# Designing an antibody against a Rothia cysteine methyltransferase

The target is a cysteine methyltransferase from Rothia: MDDVRVERVLRAVECIPDGSVATYGDIGNVTGESARVIGRVLALWGSTVPWWRVCNSKGEIPGHSAEALELWLADKLPIKAHGSLKLVECRVNVAALKDQVATVLDALESN

The starting antibody Fv, with heavy (HC) and light (LC) chains each numbered sequentially: VH: QVQLQESGPGLVKPSETLSLTCTVSGFYVSIFQWHWVRQAPGKGLEWLGVIRHNGKTYYNTPFTSRLTISVDTSKNQFSLKLSSVTAADTAVYYCARERIGALQHWGQGTLVTVSS VL: EIVLTQSPDFQSVTPKEKVTITCRASQSFINIFHWYQQKPDQSPKLLIKHVSTLQSGIPSRFSGSGSGTDFTLTINSLEAEDAATYYCQQKYGSLLTFGQGTKLEIK

Predicted structure:
């Protein structure tokens, strides 16, 4: 996967507002990538961005549940009793996020 | 091609503020993450801080009280101010552009000497 | 804070020898790791990104490897032009650190 595609994904995740989260599919909508690609990019290069703000549709980050929980608690994100995110209370507005980053993502493609 | 060029005074008096500007050509300064790195004579590289595309700044811990990094999009420049300098701040100062956590493009560096 | 410790600090080497430089991180959750070369009186140059990916124009005698806390830069057949100082670098979150450097000189 080329650097431009990776950078677009990382930039979109970085722009998730404080107190909000997105699903892998939501970031896929913003970037034009599949949810699987979003997961792969974050696994390999996500340490530079707030990767814990991206979860599956169940509000979980498979393979990173203990670390994610610590970061969610530190960010005071809403958590269900069993330790997953309450998505209905913190899910980002995908259209707003897409509009927010459109100029930056388009500029990355031309460079 | 991306080009970065540091500019500013080469001599600064102790206790004063060191001020440098990096002029960027080839890319818009508002699109990427921009770093300052310094190197004291005969020593290794020391990361100072970053300004990200969204304007947020992050500084290496020893510099959090003295360092300010800012951007001027109209001139396609970003800047460093380091207050209360001592002889220990004598170094070559580099600006650099980040891509995916790597400093891929560097300026030529500019020597700043702190001396009475 | 993540500390990167390089070994050795300095090495005098003969052309065509194999050279190995190591970099050890104080914590094992590093995902972003790179190597730089700095020749005398020059800016640093990105040599290898993401542990093992050679940058354009870098000779194939350079290679990188490692994972977790232990990373290695190898020059399989040293040439005189490789006399330089080499730095490892990591990034976690928004904070970036360099190793202290390894200086290679030609005998």
């Amino acid at each position: 996967m080329d650097d431009v595609r990776v950078e677009r994904v990382l930039r979109a995740v970085e722009c998730i507002p404080d107190g909000s989260v997105a699903t892998y599919g939501d970031i896929g909508n913003v970037t034009g990538e599949s949810a699987r690609v979003i997961g792969r990019v974050l696994a390999l290069w996500g340490s530079t961005v707030p990767w814990w703000r991206v979860c599956n549709s169940k509000g979980e980050i498979p393979g990173h549940s203990a670390e994610a929980l610590e970061l969610w608690l530190a960010d005071k994100l809403p958590i269900k009793a069993h330790g997953s995110l309450k998505l209905v209370e913190c899910r980002v507005n995908v259209a707003a996020l897409k509009d927010q980053v459109a100029t930056v993502l388009d500029a990355l493609e031309s460079n | 091609q991306v080009q970065l060029q540091e500019s500013g005074p080469g001599l600064v008096k102790p206790s004063e503020t060191l001020s440098l500007t990096c002029t960027v050509s080839g890319f818009y300064v508002s699109i990427f993450q921009w770093h300052w790195v310094r190197q004291a004579p005969g020593k290794g590289l020391e990361w100072l801080g970053v300004i990200r595309h969204n304007g947020k700044t992050y500084y290496n811990t020893p510099f959090t009280s003295r360092l300010t990094i800012s951007v001027d999009t109209s001139k396609n420049q970003f800047s460093l101010k380091l207050s209360s300098v001592t002889a220990a701040d004598t170094a070559v100062y580099y600006c650099a552009r980040e891509r995916i956590g790597a400093l891929q493009h560097w300026g030529q560096g500019t020597l700043v000497t702190v001396s009475s | 804070e993540i500390v990167l410790t390089q070994s050795p600090d300095f090495q005098s080497v003969t052309p065509k020898e194999k050279v190995t430089i190591t970099c050890r991180a104080s914590q094992s959750f590093i995902n972003i790791f790179h190597w730089y070369q700095q020749k005398p009186d020059q800016s640093p140059k990105l040599l290898i990104k993401h542990v093992s990916t050679l940058q354009s124009g870098i000779p194939s005698r350079f290679s990188g490897s490692g994972s977790g806390t232990d990373f290695t830069l190898t020059i399989n057949s040293l040439e005189a032009e490789d006399a330089a100082t080499y730095y490892c670098q990591q990034k976690y979150g928004s904070l970036l650190t360099f190793g202290q450097g390894t200086k290679l000189e030609i005998k």

All structures and effects on binding described here are computed by a model, not measured.

## 1. HC F32K

HC F32, in CDR-H1, rests against target L108. What happens when lysine replaces it?

The variant scores far below the starting design, which remains the template. The model cannot place it reliably on the target. A charged side chain is probably a poor partner for the nonpolar leucine.

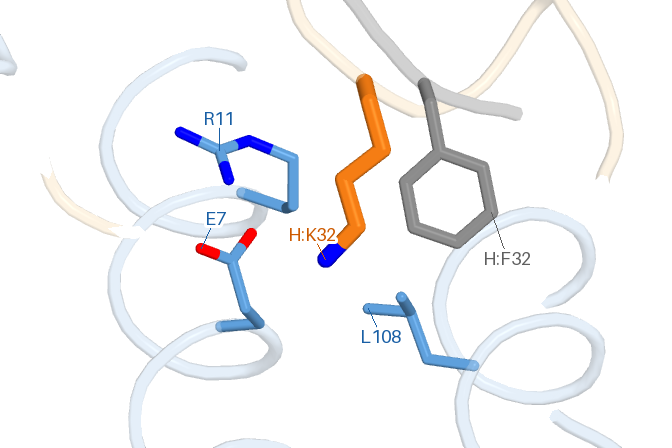
HC F32K beside target E7, R11 and L108, with the old side chain gray, the new one orange and target residues blue. Dashes in these pictures mark polar contacts in a single prediction; the text follows the consensus of the predictions, so the two can differ.

## 2. HC I31P

HC I31 touches target A107, and its backbone hydrogen-bonds to target R11. How does proline fare here?

It is far superior by the score, and this variant becomes the template. Proline keeps both contacts and adds target L108. Elsewhere, HC R99 gains a salt bridge to target E7, while HC I100 loses its backbone bond to that residue. Broader nonpolar contact and the new charge pair may both contribute.

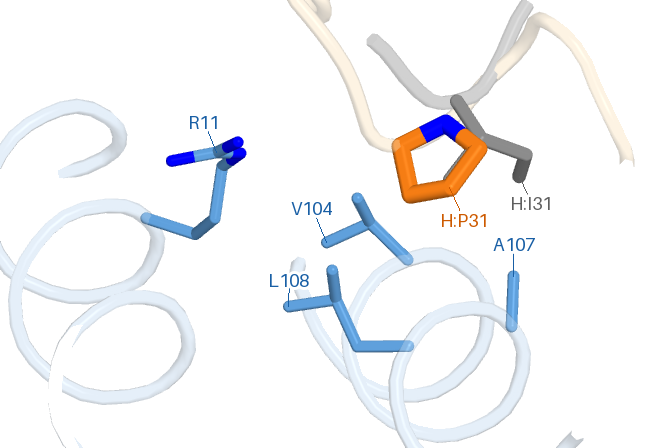
HC I31P with target R11, V104, A107 and L108.

## 3. HC H53G

In CDR-H2, HC H53 lies against target R11 and E14 and hydrogen-bonds to the latter. What follows when glycine removes the side chain?

The mutation is computed to be strongly unfavorable and is dropped. Glycine only grazes target E14, HC P31 loses its bond to target R11, and the HC R99 salt bridge disappears. The histidine seems to support neighboring contacts as well as its own.

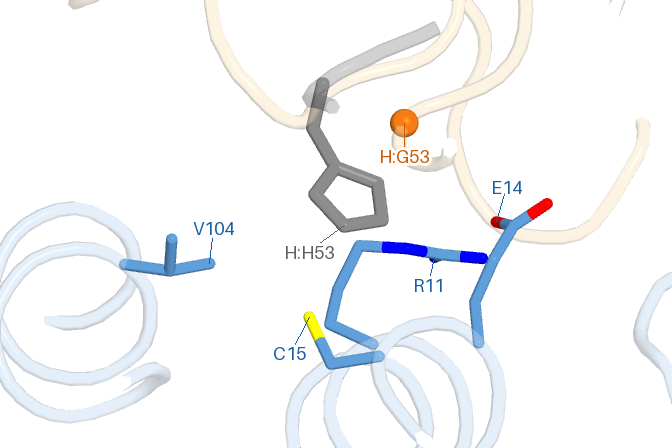
HC H53G with target R11, E14, C15 and V104.

## 4. HC P31Y and HC R99Y

HC P31 contacts target R11, A107 and L108, while HC R99, in CDR-H3, pairs with target E7. What if both become tyrosine?

The pair scores far below the template and is not kept. HC Y31 touches target V104 and A107 but lacks the bond to R11. HC Y99 contacts target D3 and E7 and bonds to the D3 backbone. Losing the salt bridge is a plausible cost, though neither mutation is tested alone.

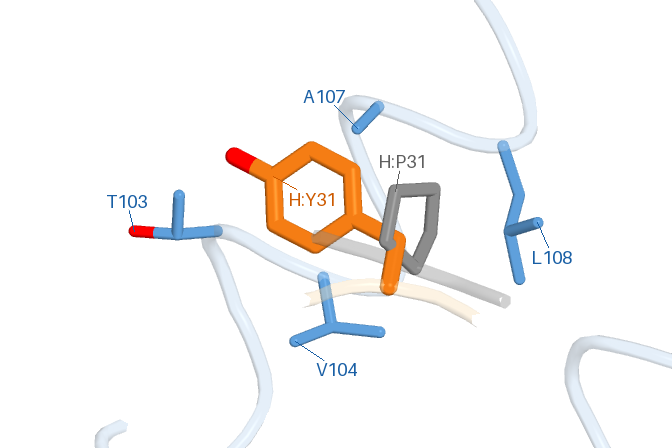
HC P31Y with target T103, V104, A107 and L108.

## 5. HC P31I and HC R52K

HC R52, in CDR-H2, forms a salt bridge with target E14. How does lysine do there when HC P31, beside target R11, A107 and L108, also reverts to isoleucine?

The result is inferior by the score, so the template stands. HC K52 keeps the bridge and bonds to the target T48 backbone, but HC I31 retains only target A107. Given step 2, the reversion could explain the decline, leaving lysine's effect uncertain.

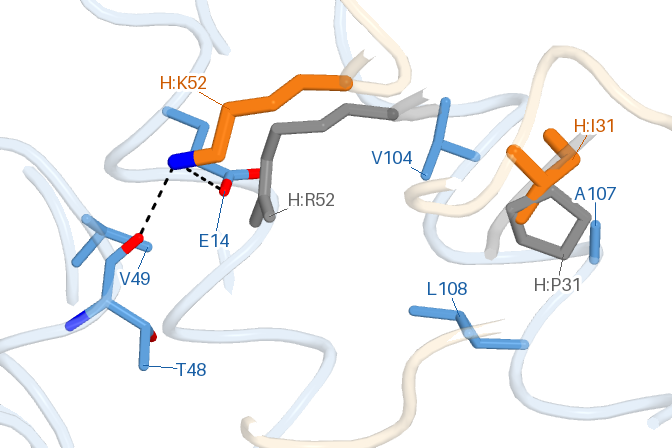
HC P31I and HC R52K with target E14, T48, A107 and L108.

## 6. HC Y28S and HC Q33H

In CDR-H1, HC Y28 just brushes target S110, and HC Q33 has only faint contact with target R11 and E14. What do serine and histidine, respectively, bring?

Together they score above the template, and both carry forward. HC S28 has no lasting contact, whereas HC H33 sits against target R11 and hydrogen-bonds to E14. These contacts suggest a role for histidine, but its effect cannot be separated from that of removing the tyrosine.

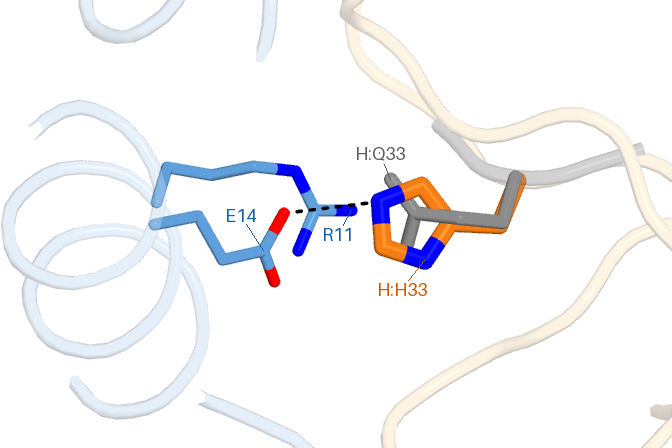
HC Q33H with target R11 and E14.

## 7. HC K56R

HC K56, in CDR-H2, makes no persistent contact with the target. Does arginine change anything?

The score is essentially level, and the template keeps lysine. Arginine also finds no steady partner, so the swap probably just preserves a charge outside the interface.

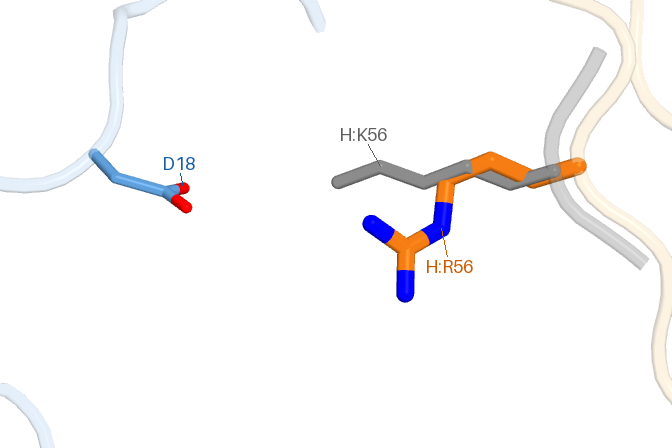
HC K56R with target D18.

## 8. HC I100K and LC G93Y

HC I100, in CDR-H3, nestles among target D3, V6, E7 and W45. LC G93, in CDR-L3, bonds backbone to backbone with target S47. What happens with lysine at the first position and tyrosine at the second?

The combination is computed to be highly unfavorable and is discarded. Yet HC K100 keeps those neighbors and adds a salt bridge to target D3, while LC Y93 keeps its bond and reaches target V49 and P50. LC K91 loses target T48. The contacts hardly explain so large a drop, although burying a charge beside target V6 and W45 may be costly.

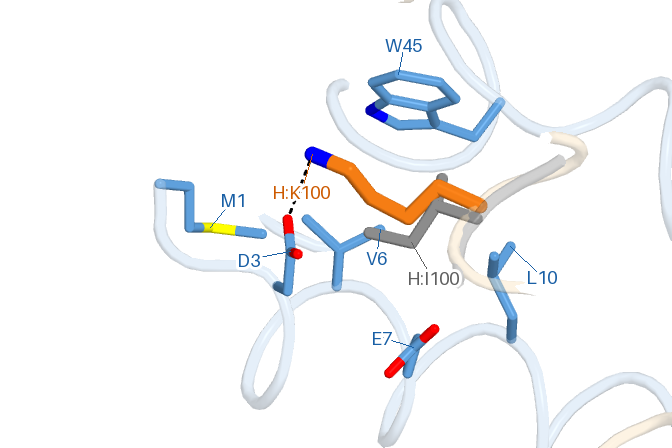
HC I100K with target D3, V6, E7, L10 and W45.

## 9. HC I100N

What if HC I100 alone changes, putting asparagine among target D3, V6, E7 and W45?

This variant is far inferior by the score, and isoleucine stays. No dependable bound arrangement emerges. Asparagine is similar in size but polar, which suggests that this site needs a hydrophobic side chain and fits step 8.

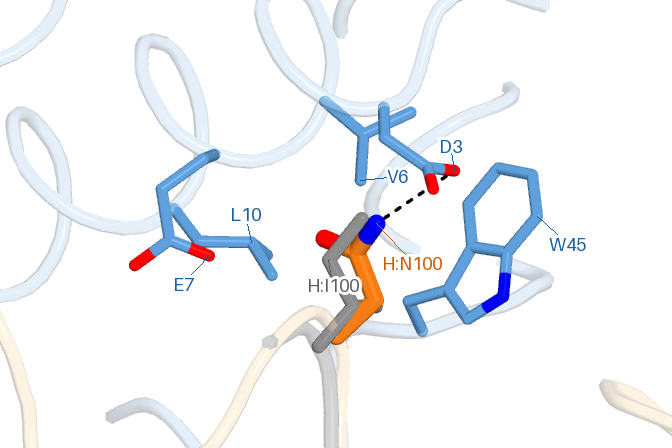
HC I100N with target D3, V6, E7, L10 and W45.

## 10. HC P31D and LC H50A

HC P31 meets target R11, A107 and L108, and LC H50, in CDR-L2, leans on target W45. How do aspartate and alanine, respectively, compare?

They score below the template and are set aside. HC D31 keeps the bond to target R11 and touches V104 and A107, but no longer L108. LC A50 loses touch with the target. Either a charge on a nonpolar patch or the lost tryptophan contact could be responsible.

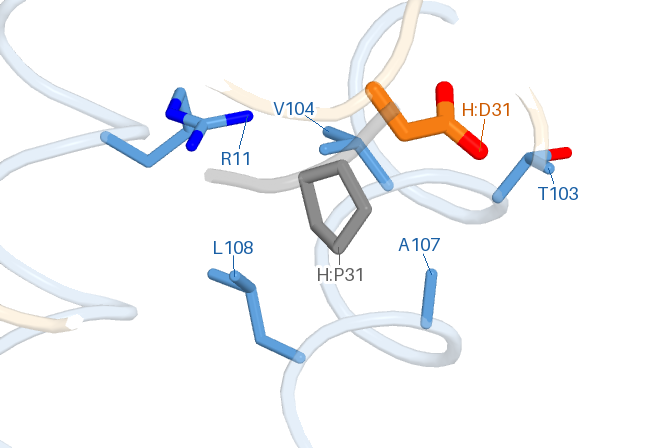
HC P31D with target R11, V104, A107 and L108.

## 11. HC P31W and HC H33W

HC P31 contacts target R11, A107 and L108, and nearby HC H33 engages target R11 and E14. What does tryptophan at both positions do?

The double mutation is computed to be very unfavorable, leaving the template unchanged. The model finds no convincing placement. Two bulky rings may crowd this loop, but neither can be blamed individually.

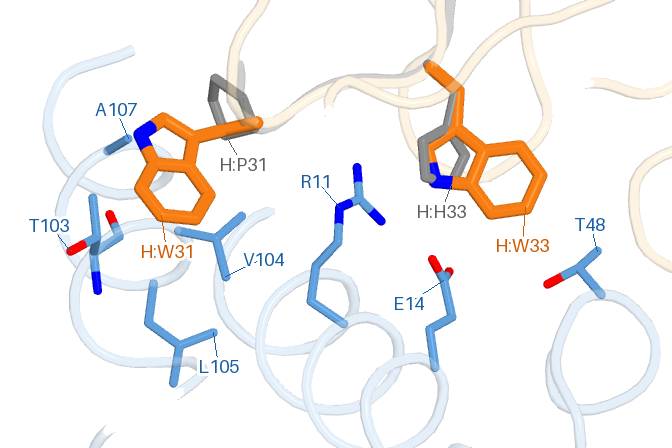
HC P31W and HC H33W, overlaid on the template's pose, with target R11, E14, V104 and A107.

## 12. HC A102Y and LC N31L

HC A102, in CDR-H3, has no stable target contact, and LC N31, in CDR-L1, only skims target L44. What comes of changing them to tyrosine and leucine?

The variant is superior by the score and becomes the template. HC Y102 lies against target D3 and hydrogen-bonds to it, while LC L31 makes no lasting contact. LC H50 also gains a bond to target D3 and HC I100 reaches target L10, though LC G93 loses its bond to the target S47 backbone. Fuller engagement of target D3 is a likely reason, but the gain belongs to the pair.

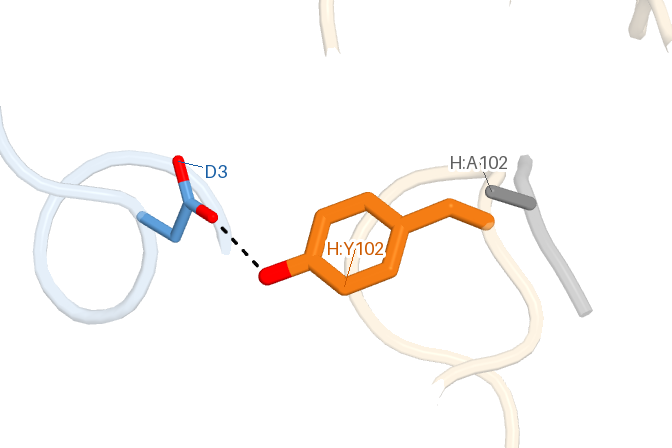
HC A102Y with target D3.

## 13. HC P31F

HC P31 still touches target A107 and L108 and bonds to R11. How does phenylalanine compare?

The two score about the same, so proline stays. HC F31 keeps the backbone bond and trades target L108 for T103 and V104, while HC H33 loses its bond to target E14. Gains and losses may cancel, and proline's rigidity appears not to be essential in this template.

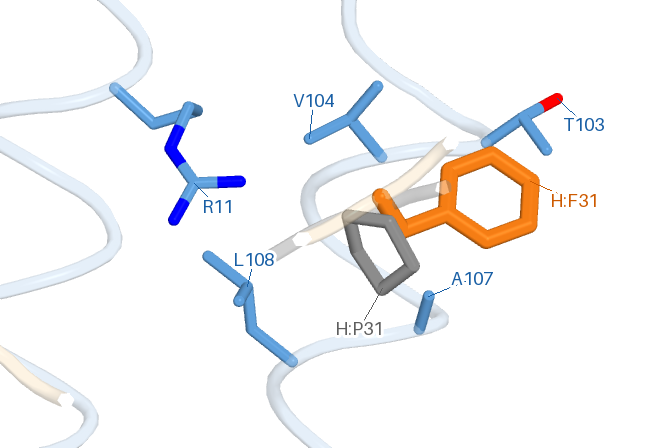
HC P31F with target R11, T103, V104, A107 and L108.

## 14. HC F32N and LC K49H

HC F32 rests on target L108 and N111, and framework residue LC K49 forms a salt bridge with target D3. What follows from asparagine and histidine, respectively?

The variant scores far below the template and is dropped. Its position on the target is too uncertain to assign contacts. Loss of the aromatic ring echoes step 1, though a mostly neutral histidine may also forfeit the salt bridge.

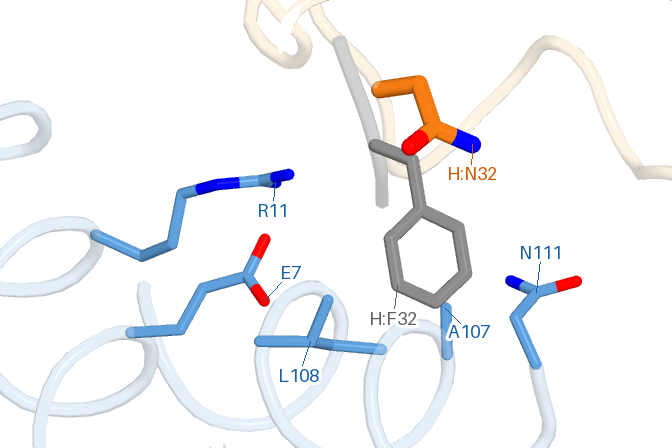
HC F32N with target E7, R11, A107, L108 and N111.

## 15. HC R52L and HC E98Y

HC R52 pairs with target E14 and bonds to the T48 backbone, while HC E98, in CDR-H3, scarcely reaches target E7. What if they become leucine and tyrosine?

By the score, the result is far inferior, and the template holds. Both new side chains merely brush the target. HC H53 also loses its bond to target E14, and HC P31 its bond to target R11. Removing arginine's charge probably disrupts this network, although tyrosine's bulk may contribute.

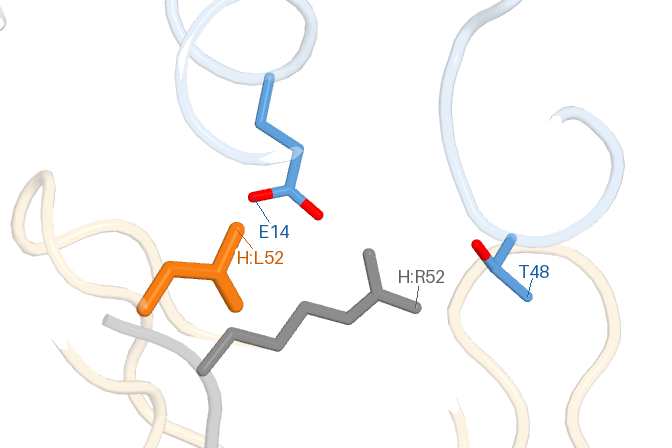
HC R52L with target E14 and T48.

## What this target wants from a binder

The best design comes from step 12. It carries HC Y28S, I31P, Q33H and A102Y with LC N31L, has a confidently modelled interface, and scores far above the start.

Its sequence is: VH: QVQLQESGPGLVKPSETLSLTCTVSGFSVSPFHWHWVRQAPGKGLEWLGVIRHNGKTYYNTPFTSRLTISVDTSKNQFSLKLSSVTAADTAVYYCARERIGYLQHWGQGTLVTVSS VL: EIVLTQSPDFQSVTPKEKVTITCRASQSFILIFHWYQQKPDQSPKLLIKHVSTLQSGIPSRFSGSGSGTDFTLTINSLEAEDAATYYCQQKYGSLLTFGQGTKLEIK

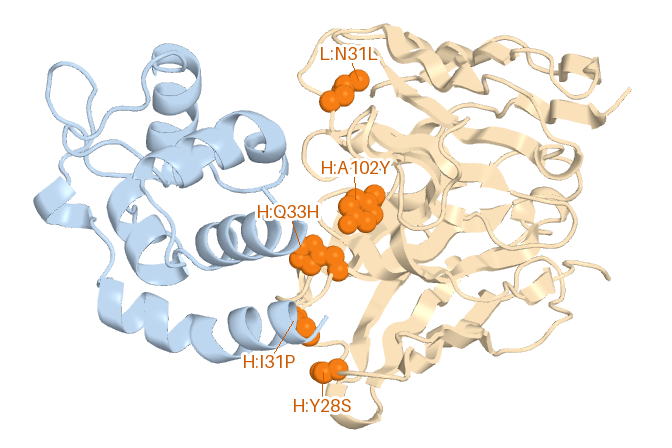
The final complex, with the target pale blue, the binder pale orange and side chains that differ from the start as orange spheres.

The predictions favor hydrophobic side chains at two patches. One is isoleucine at HC 100, against target V6, L10 and W45. The other is phenylalanine at HC 32 with proline or phenylalanine at HC 31, around target A107 and L108.

Around the target's charges, they favor polar partners. HC H33 and H53 touch target R11 and hydrogen-bond to E14, which also pairs with a positive side chain at HC 52. HC R99 pairs with target E7, while HC Y102, LC K49 and LC H50 surround target D3. Of these, only HC H53 is tested alone, so the others are less certain.

The predictions argue against charged or small polar residues at HC 32 and 100, and against removing the HC H53 side chain. They also disfavor tryptophans at both HC 31 and 33, and combinations that sacrifice the salt bridges. Extra contacts alone do not ensure better predicted binding.